# Nanobody substitutions against a DUF503 protein

The target is a DUF503 domain-containing protein from Coprothermobacter.

Target sequence: MFVGSLRLKLLINGSRTLKDKRQVVRSILDTVRSRRNVAAAEVGSLDNTSVAELGFATVNGQMNKVRESVDWIVNFIQDNYDLEILEQEITVY

Starting nanobody, numbered sequentially: QVQLQESGGGLVQPGGSLRLSCSASGSLSSMNTLGWYRQALGKQRELVANIYSRGVTLYIDSVKGRFTISRDNAKNMVYLQMNSLKPEDTAVYFCNAGHFDYDDPDNYEEYWGQGTQVTVSS

Modelled complex:
């Protein structure tokens, strides 16, 4: 059994209010959960109007499937949202 | 079909530097993820660094600030600059490339090189 954990700190371009940020965060979390076997949540910077910290966790019987899911999430967010990834942290065990 | 070939490994003293190169027989510009993994004797292969399609990089904590991954799509190359090398960095280093379709997450193609040995020893 292999577990993947990914934490991302995002700067959401053009976000000026908590409502603006939450709309983007909800889109990310819902889409990732619908496309991948992943638990996902906002885990920090909750009161910040433009910065979001997202956490993702996945489990698989195969290490390569955990790696694929993490890589998919990073590429998906980078490619489909107008934001900057400020920090990333990965643990696979 | 993509074939990957690593080079640049060798023996180096602690504190030294090496630059690993990975050449590809096919286009790397279509790959979503390029990366370097390493496998020390008696251990499982572990991620070292990834570079994603728009240039975001990811490093494991033990190499942050010391290693730099980069890509040159025009030359079809991936690099790993390794500075301030430590004995615990001793391993076989593998180049990795991955491609997936966002609409079909089960359609993942992954390619590996044969590996290049890096040994850090006084």
């Amino acid at each position: 059994m292999f577990v993947g954990s990914l934490r991302l700190k995002l700067l959401i371009n053009g976000s000026r209010t908590l409502k603006d940020k939450r709309q983007v965060v909800r889109s990310i979390l819902d889409t990732v959960r619908s496309r991948r076997n992943v638990a996902a949540a906002e885990v920090g910077s909750l009161d910040n109007t433009s910065v979001a910290e997202l956490g993702f966790a996945t489990v698989n019987g195969q290490m390569n499937k955990v790696r694929e899911s993490v890589d998919w999430i990073v590429n998906f967010i980078q490619d489909n949202y107008d934001l900057e990834i400020l920090e990333q942290e990965i643990t696979v065990y | 079909q993509v074939q990957l070939q690593e080079s640049g490994g060798g023996l180096v003293q602690p504190g030294g530097s090496l630059r690993l190169s990975c050449s590809a027989s096919g286009s790397l510009s279509s790959m979503n993820t390029l990366g370097w993994y390493r496998q020390a004797l008696g251990k499982q292969r572990e991620l070292v660094a990834n570079i994603y399609s728009r240039g975001v990089t990811l490093y494991i904590d033990s190499v942050k600030g010391r290693f730099t991954i980069s890509r040159d799509n025009a030359k079809n190359m991936v690099y790993l600059q390794m500075n301030s090398l430590k004995p615990e960095d001793t391993a076989v280093y593998f180049c990795n490339a991955g491609h997936f379709d966002y609409d079909d997450p089960d359609n993942y193609e992954e390619y590996w090189g044969q590996g290049t040995q890096v040994t850090v020893s006084s």

All structures and binding changes here are computed predictions, not experimental observations.

## Gly55 to Thr, Phe100 to Pro, Tyr102 to Phe, Pro105 to Leu

Do these binder substitutions weaken or strengthen association with the target?

Prediction: They weaken it greatly. No reliable pose emerges. Originally, Phe100 and Tyr102 rest against target Trp72 and Asn75, and Tyr102 hydrogen-bonds to target Asp79. Removing one ring and the other's hydroxyl may undermine this CDR3 patch.

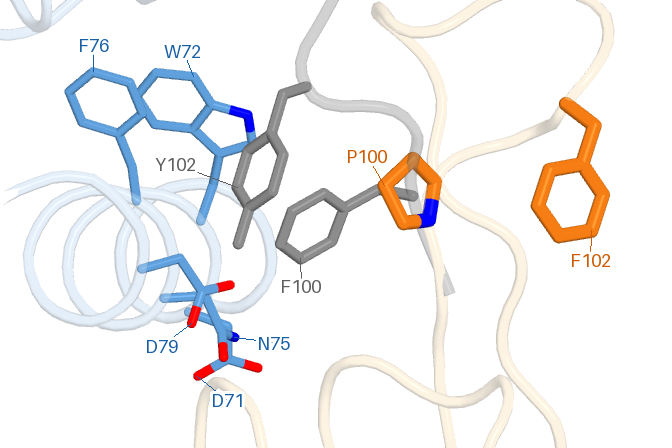
Tyr102 to Phe and Phe100 to Pro, overlaid on the earlier pose near target Trp72 and Asn75, with old side chains gray, new ones orange and target residues blue. The close-ups each come from a single predicted structure, whose polar contacts are dashed; the discussion ignores those that don't recur across predictions.

## Tyr52 to His, Arg54 to Lys, Leu58 to Trp, Tyr102 to Arg

Which binds more strongly, this variant or the starting design?

Prediction: The starting design, by far. Again the binder cannot be placed with confidence. Tyr52 normally lies against target Asp71, Val74 and Asn75, and Leu58 against target Gln88 and Ile90. Shrinking one and enlarging the other could spoil CDR2's fit.

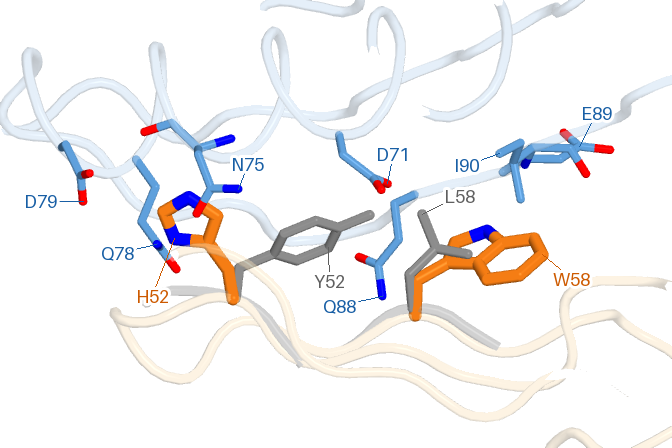
Tyr52 to His and Leu58 to Trp, overlaid on the earlier pose near target Asp71 and Ile90.

## Gly55 to Phe, Leu58 to Lys, Phe100 to Leu, Tyr102 to Asp

How does this variant stack up against the starting design?

Prediction: Far behind, with no dependable pose. Lys58 would put a charge beside hydrophobic target Ile90, and Phe55 adds bulk where glycine only grazes target Gln78. Any of the four substitutions could be responsible.

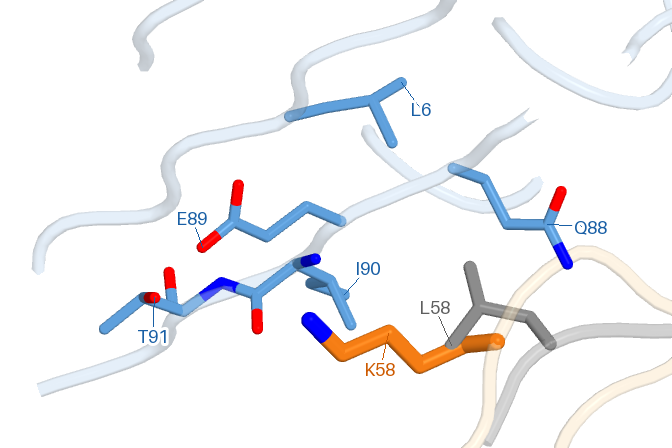
Leu58 to Lys, overlaid on the earlier pose near target Gln88 and Ile90.

## Phe100 to His, Tyr102 to Asp

Is binding increased, decreased or unchanged?

Prediction: Greatly increased, and both substitutions carry forward. His100 keeps a ring against target Trp72 and adds a hydrogen bond to target Glu68. Asp102 trades tyrosine's packing for hydrogen bonds to target Trp72 and, through its backbone, Arg36. Binder Asp106 gains a salt bridge to target Lys65. CDR3 seems to settle into a better polar fit, so Asp102 alone does not explain the previous result.

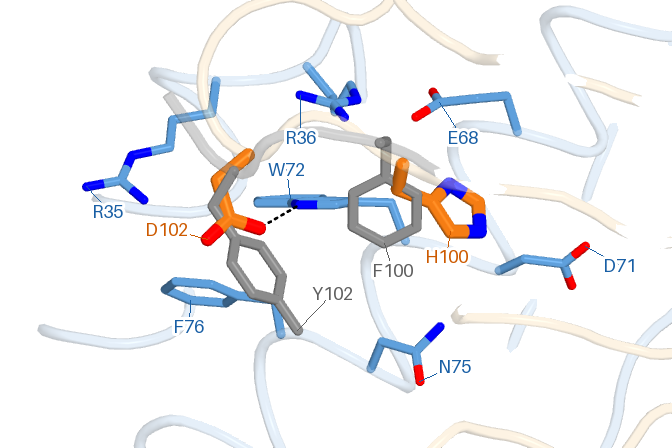
Tyr102 to Asp and Phe100 to His near target Arg36, Glu68 and Trp72.

## Asp103 to Tyr, Tyr108 to Pro

Does this pair weaken or strengthen association?

Prediction: It weakens it sharply. Pro108 gives up most of tyrosine's contact with target Glu68 and may constrain CDR3. Tyr103 finds no lasting partner and removes a negative charge near target Arg35 and Arg36.

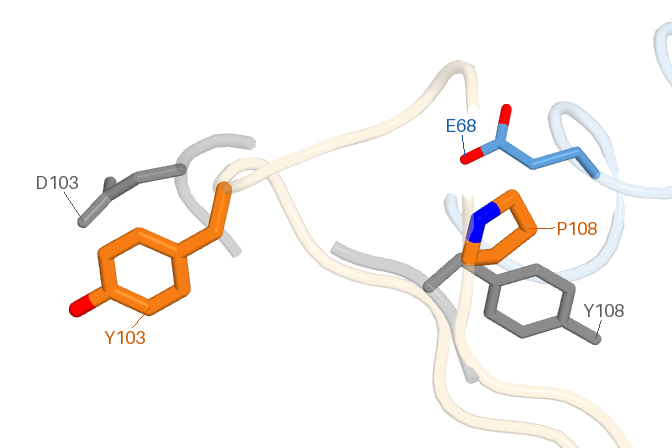
Asp103 to Tyr and Tyr108 to Pro with target Glu68, the old binder overlaid on the new pose.

## Tyr59 to Trp, Glu110 to Asp

Which binds more strongly, this variant or the best design so far?

Prediction: The variant, so both substitutions are kept. In CDR2, Trp59 meets target Gln88 through packing and a backbone hydrogen bond, where tyrosine had no stable contact. The shorter Asp110 preserves the salt bridge to target Arg67. Framework Leu47 also pairs its backbone with target Val92, suggesting a closer fit along that strand.

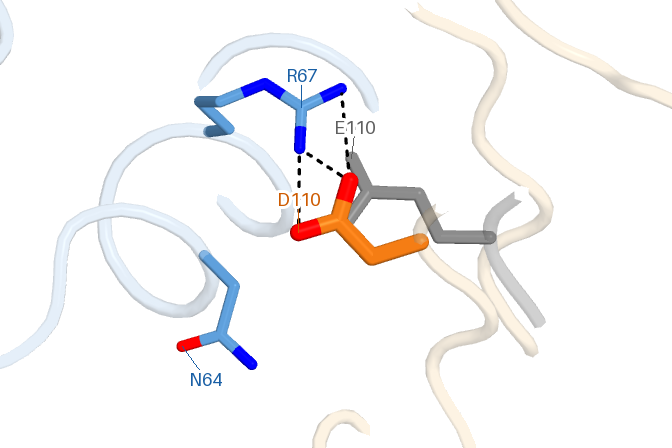
Glu110 to Asp near target Asn64 and Arg67.

## Thr33 to Val, Val56 to Leu, Gly98 to Ala, Pro105 to Ser

Where does this variant stand against the best design so far?

Prediction: Ahead, and all four carry forward. The longer Leu56 reaches target Ile85 as well as Gln78. Val33 in CDR1 and Ser105 in CDR3 retain contact with target Asp71 and Arg36, respectively, while Ala98 just brushes target Arg67. Binder Asp103 gains a salt bridge to target Arg35, and Tyr108 a hydrogen bond to target Asp71. No single substitution can be credited.

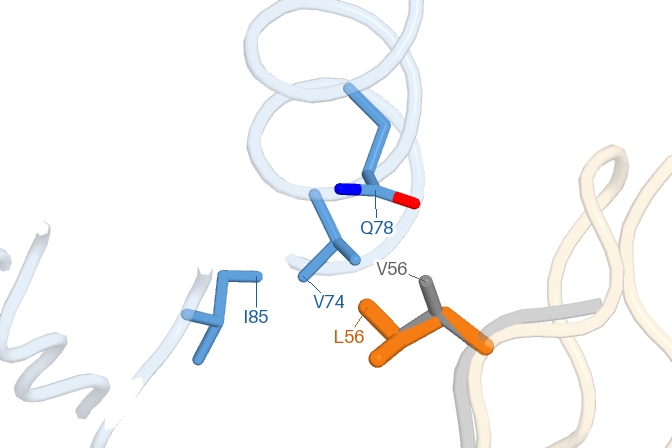
Val56 to Leu near target Gln78 and Ile85.

## Leu56 to Gly, Asn96 to Asp, Ser105 to Pro, Asp110 to Thr

Does binding rise, fall or stay the same?

Prediction: It falls. The salt bridge to target Arg67 merely moves from binder position 110 to 96, while Gly56 abandons target Ile85 and nearly all contact with Gln78. Binder Tyr108 also loses its hydrogen bond to target Arg67.

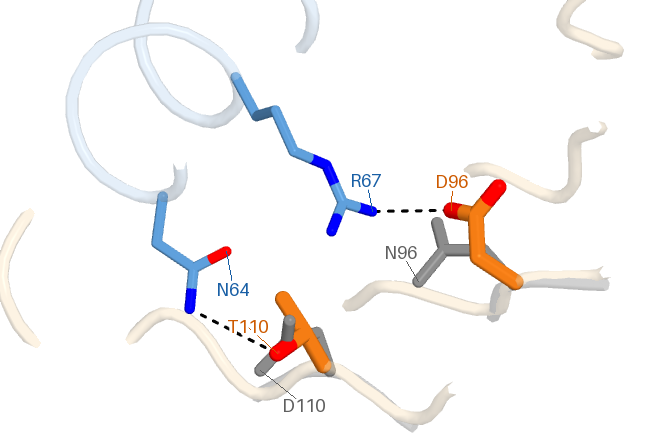
Asp110 to Thr and Asn96 to Asp near target Asn64 and Arg67.

## Tyr52 to Trp, Arg54 to Gln, Leu58 to Met, Tyr108 to Arg

Do these substitutions weaken or strengthen association?

Prediction: They weaken it severely. The binder shifts to another surface, with Trp52 near target Val24 and Gln54 near target Ser15. Losing Arg54's salt bridge to target Asp79, along with both tyrosines, plausibly destabilizes the former pose.

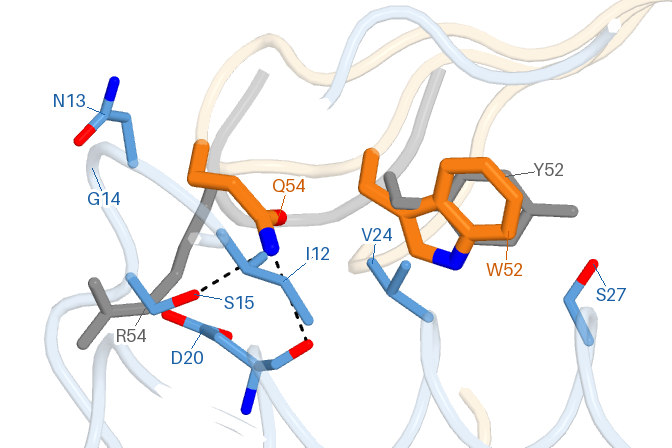
Arg54 to Gln and Tyr52 to Trp near target Ser15 and Val24, the old binder overlaid on the new pose.

## Ser105 to Pro, Tyr108 to Asn

Does this variant or the best design so far bind more strongly?

Prediction: The best design so far. Tyr108 spans target Asn64, Arg67 and Glu68 and hydrogen-bonds to Arg67 and Asp71. Asparagine, probably too short, only skims Glu68. Pro105 loses contact with target Arg36.

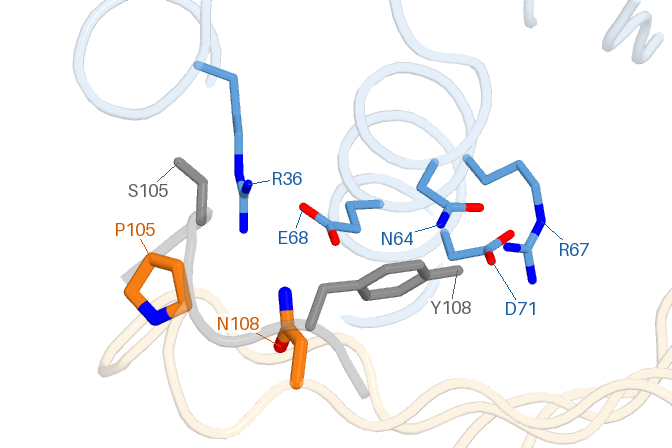
Tyr108 to Asn and Ser105 to Pro near target Arg36, Arg67 and Glu68.

## Arg54 to Ser, Ser105 to Met

How does this pair compare with the best design so far?

Prediction: Behind it. Ser54 hydrogen-bonds to target Gln78 but cannot replace arginine's charge pairing with Asp79. Met105 still touches target Arg36, yet binder Asp103 loses its salt bridge to target Arg35. Both lost charge pairs may contribute.

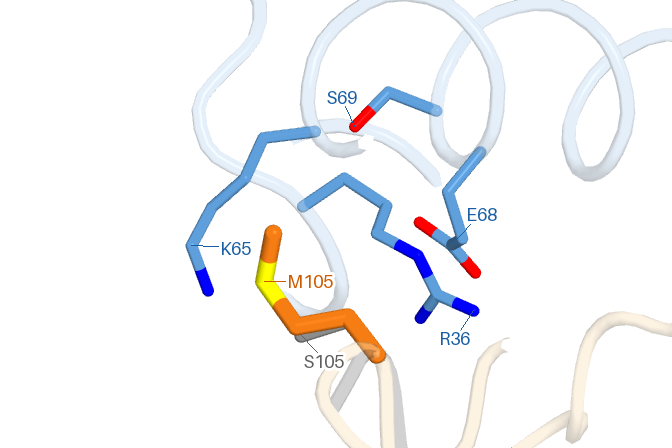
Ser105 to Met near target Arg36 and Glu68.

## Tyr52 to Asn, Tyr108 to Trp

Is binding increased, decreased or unchanged here?

Prediction: Greatly decreased, leaving no trustworthy pose. Asn52 removes a ring from the target helix bearing Asp71 and Asn75. Trp108 stays aromatic but is bulkier and lacks the hydroxyl, so it may fit poorly beside target Arg67.

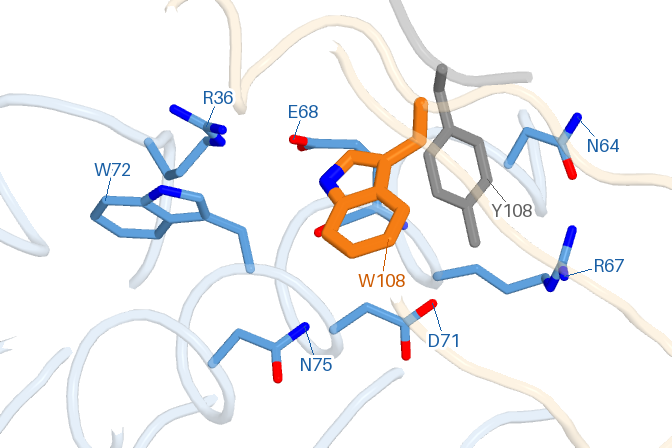
Tyr108 to Trp, overlaid on the earlier pose near target Arg67 and Asp71.

## Val33 to Thr, His100 to Phe

Does restoring these starting residues weaken or strengthen association?

Prediction: It weakens it. Thr33 touches target Asp71 just as valine does. Phe100, however, leaves target Trp72 and cannot make histidine's current hydrogen bond to target Asn75, suggesting that a polar ring suits this site.

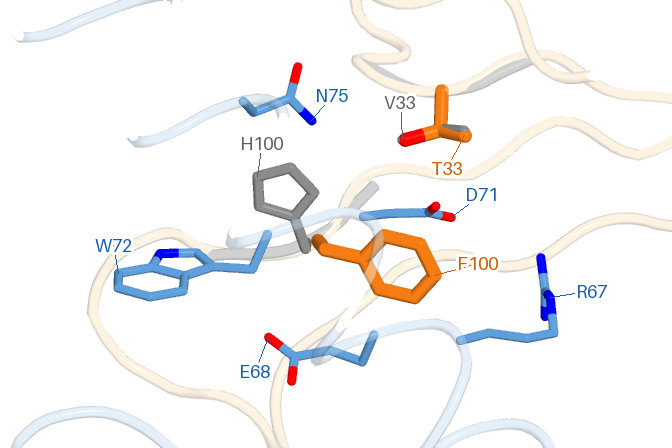
His100 to Phe and Val33 to Thr near target Asp71, Trp72 and Asn75.

## Asp101 to Lys, Tyr108 to Arg

Which is the stronger binder, this variant or the best design so far?

Prediction: The best design so far. Lys101 keeps the backbone hydrogen bond to target Arg36, but Arg108 holds none of tyrosine's contacts. Added positive charge may also be unwelcome near the target's arginines.

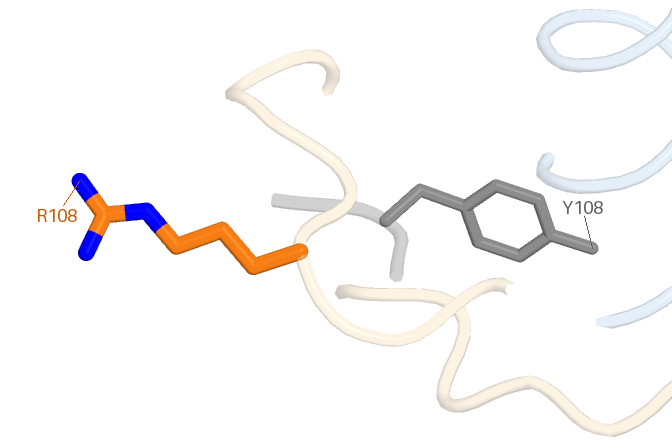
Tyr108 to Arg, the old binder overlaid on the new pose, with no target residue close enough to draw.

## Leu56 to Val, Leu58 to Val

How do two valines stack up against the best design so far?

Prediction: They fall behind. Val56 still touches target Gln78 and Ile85, but Val58 no longer reaches target Val74. Leucine's extra length probably fills the space between the target's helix and strand better.

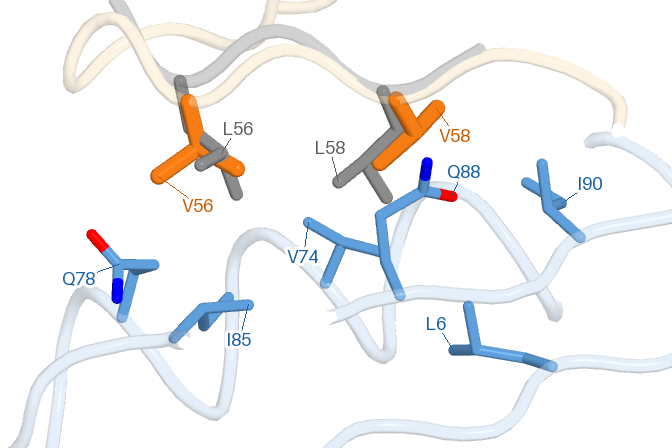
Leu58 to Val and Leu56 to Val near target Val74, Ile85 and Ile90.

## Leu56 to Ser, Asp106 to Gln

Does binding go up, go down or hold steady?

Prediction: It holds roughly steady, and neither substitution is kept. Ser56 exchanges packing against target Gln78 and Ile85 for a hydrogen bond to Gln78, which may compensate. Gln106 forfeits the salt bridge to target Lys65, which therefore seems dispensable.

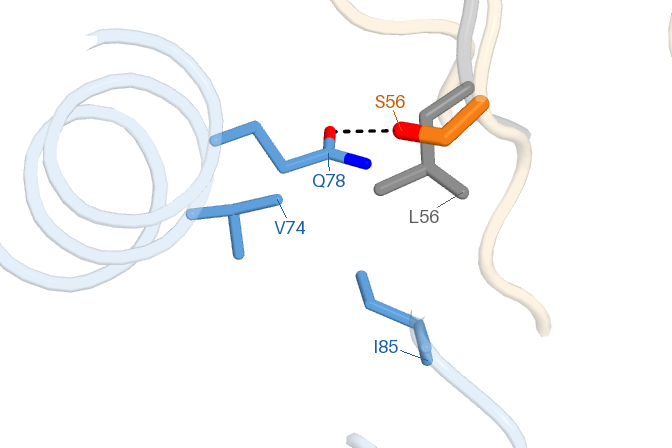
Leu56 to Ser near target Gln78 and Ile85.

## Asp101 to Leu, Ser105 to Lys

Does this pair weaken or strengthen association?

Prediction: It weakens it. Leu101 loses the backbone hydrogen bond to target Arg36, and Lys105 sets a like charge against that arginine, probably unfavorably. Binder Asn32 and Ser53 also lose their backbone hydrogen bonds to target Asn75.

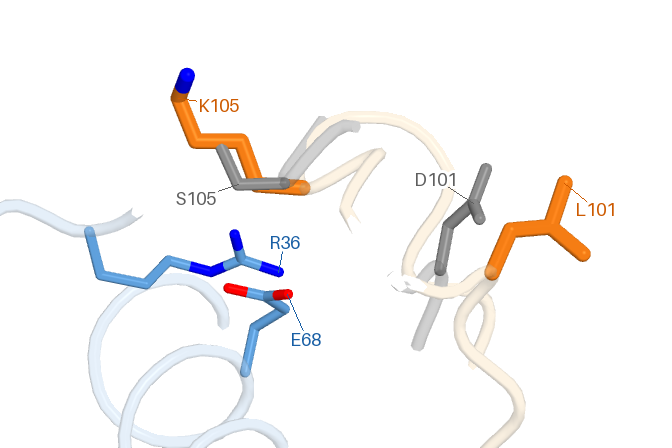
Ser105 to Lys and Asp101 to Leu near target Arg36 and Glu68.

## What the predictions favor

The best design overall carries Val33, Leu56, Trp59, Ala98, His100, Asp102, Ser105 and Asp110. Its modelled interface is confident, and it is predicted to bind far better than the start.

Final sequence: QVQLQESGGGLVQPGGSLRLSCSASGSLSSMNVLGWYRQALGKQRELVANIYSRGLTLWIDSVKGRFTISRDNAKNMVYLQMNSLKPEDTAVYFCNAAHHDDDDSDNYEDYWGQGTQVTVSS

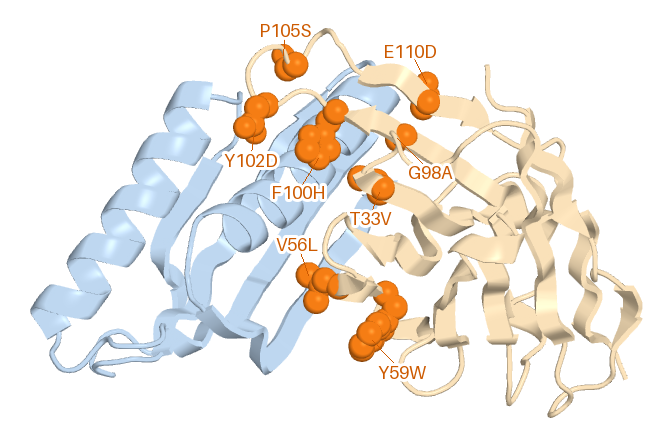
The final complex, target pale blue and binder pale orange, with substituted side chains as orange spheres.

Since every variant combines substitutions, individual preferences are inferences. The target helix from Asn64 to Asp79 carries much of the interface, where the predictions favor the binder's Tyr52, Tyr108 and His100, rings that can both pack and hydrogen-bond. They also favor binder Arg54 opposite target Asp79, and an acidic CDR3, with Asp103 and Asp110 facing target Arg35 and Arg67. Along the target's strands, binder Leu47 and Leu58 supply hydrophobic contact with Ile90, while binder position 56 appears to accept leucine or serine.

The predictions discourage replacing either tyrosine, shortening Leu58 or adding positive charge to CDR3. They also favor preserving binder Ser53's backbone hydrogen bond to target Asn75, whose loss repeatedly accompanies weaker computed binding.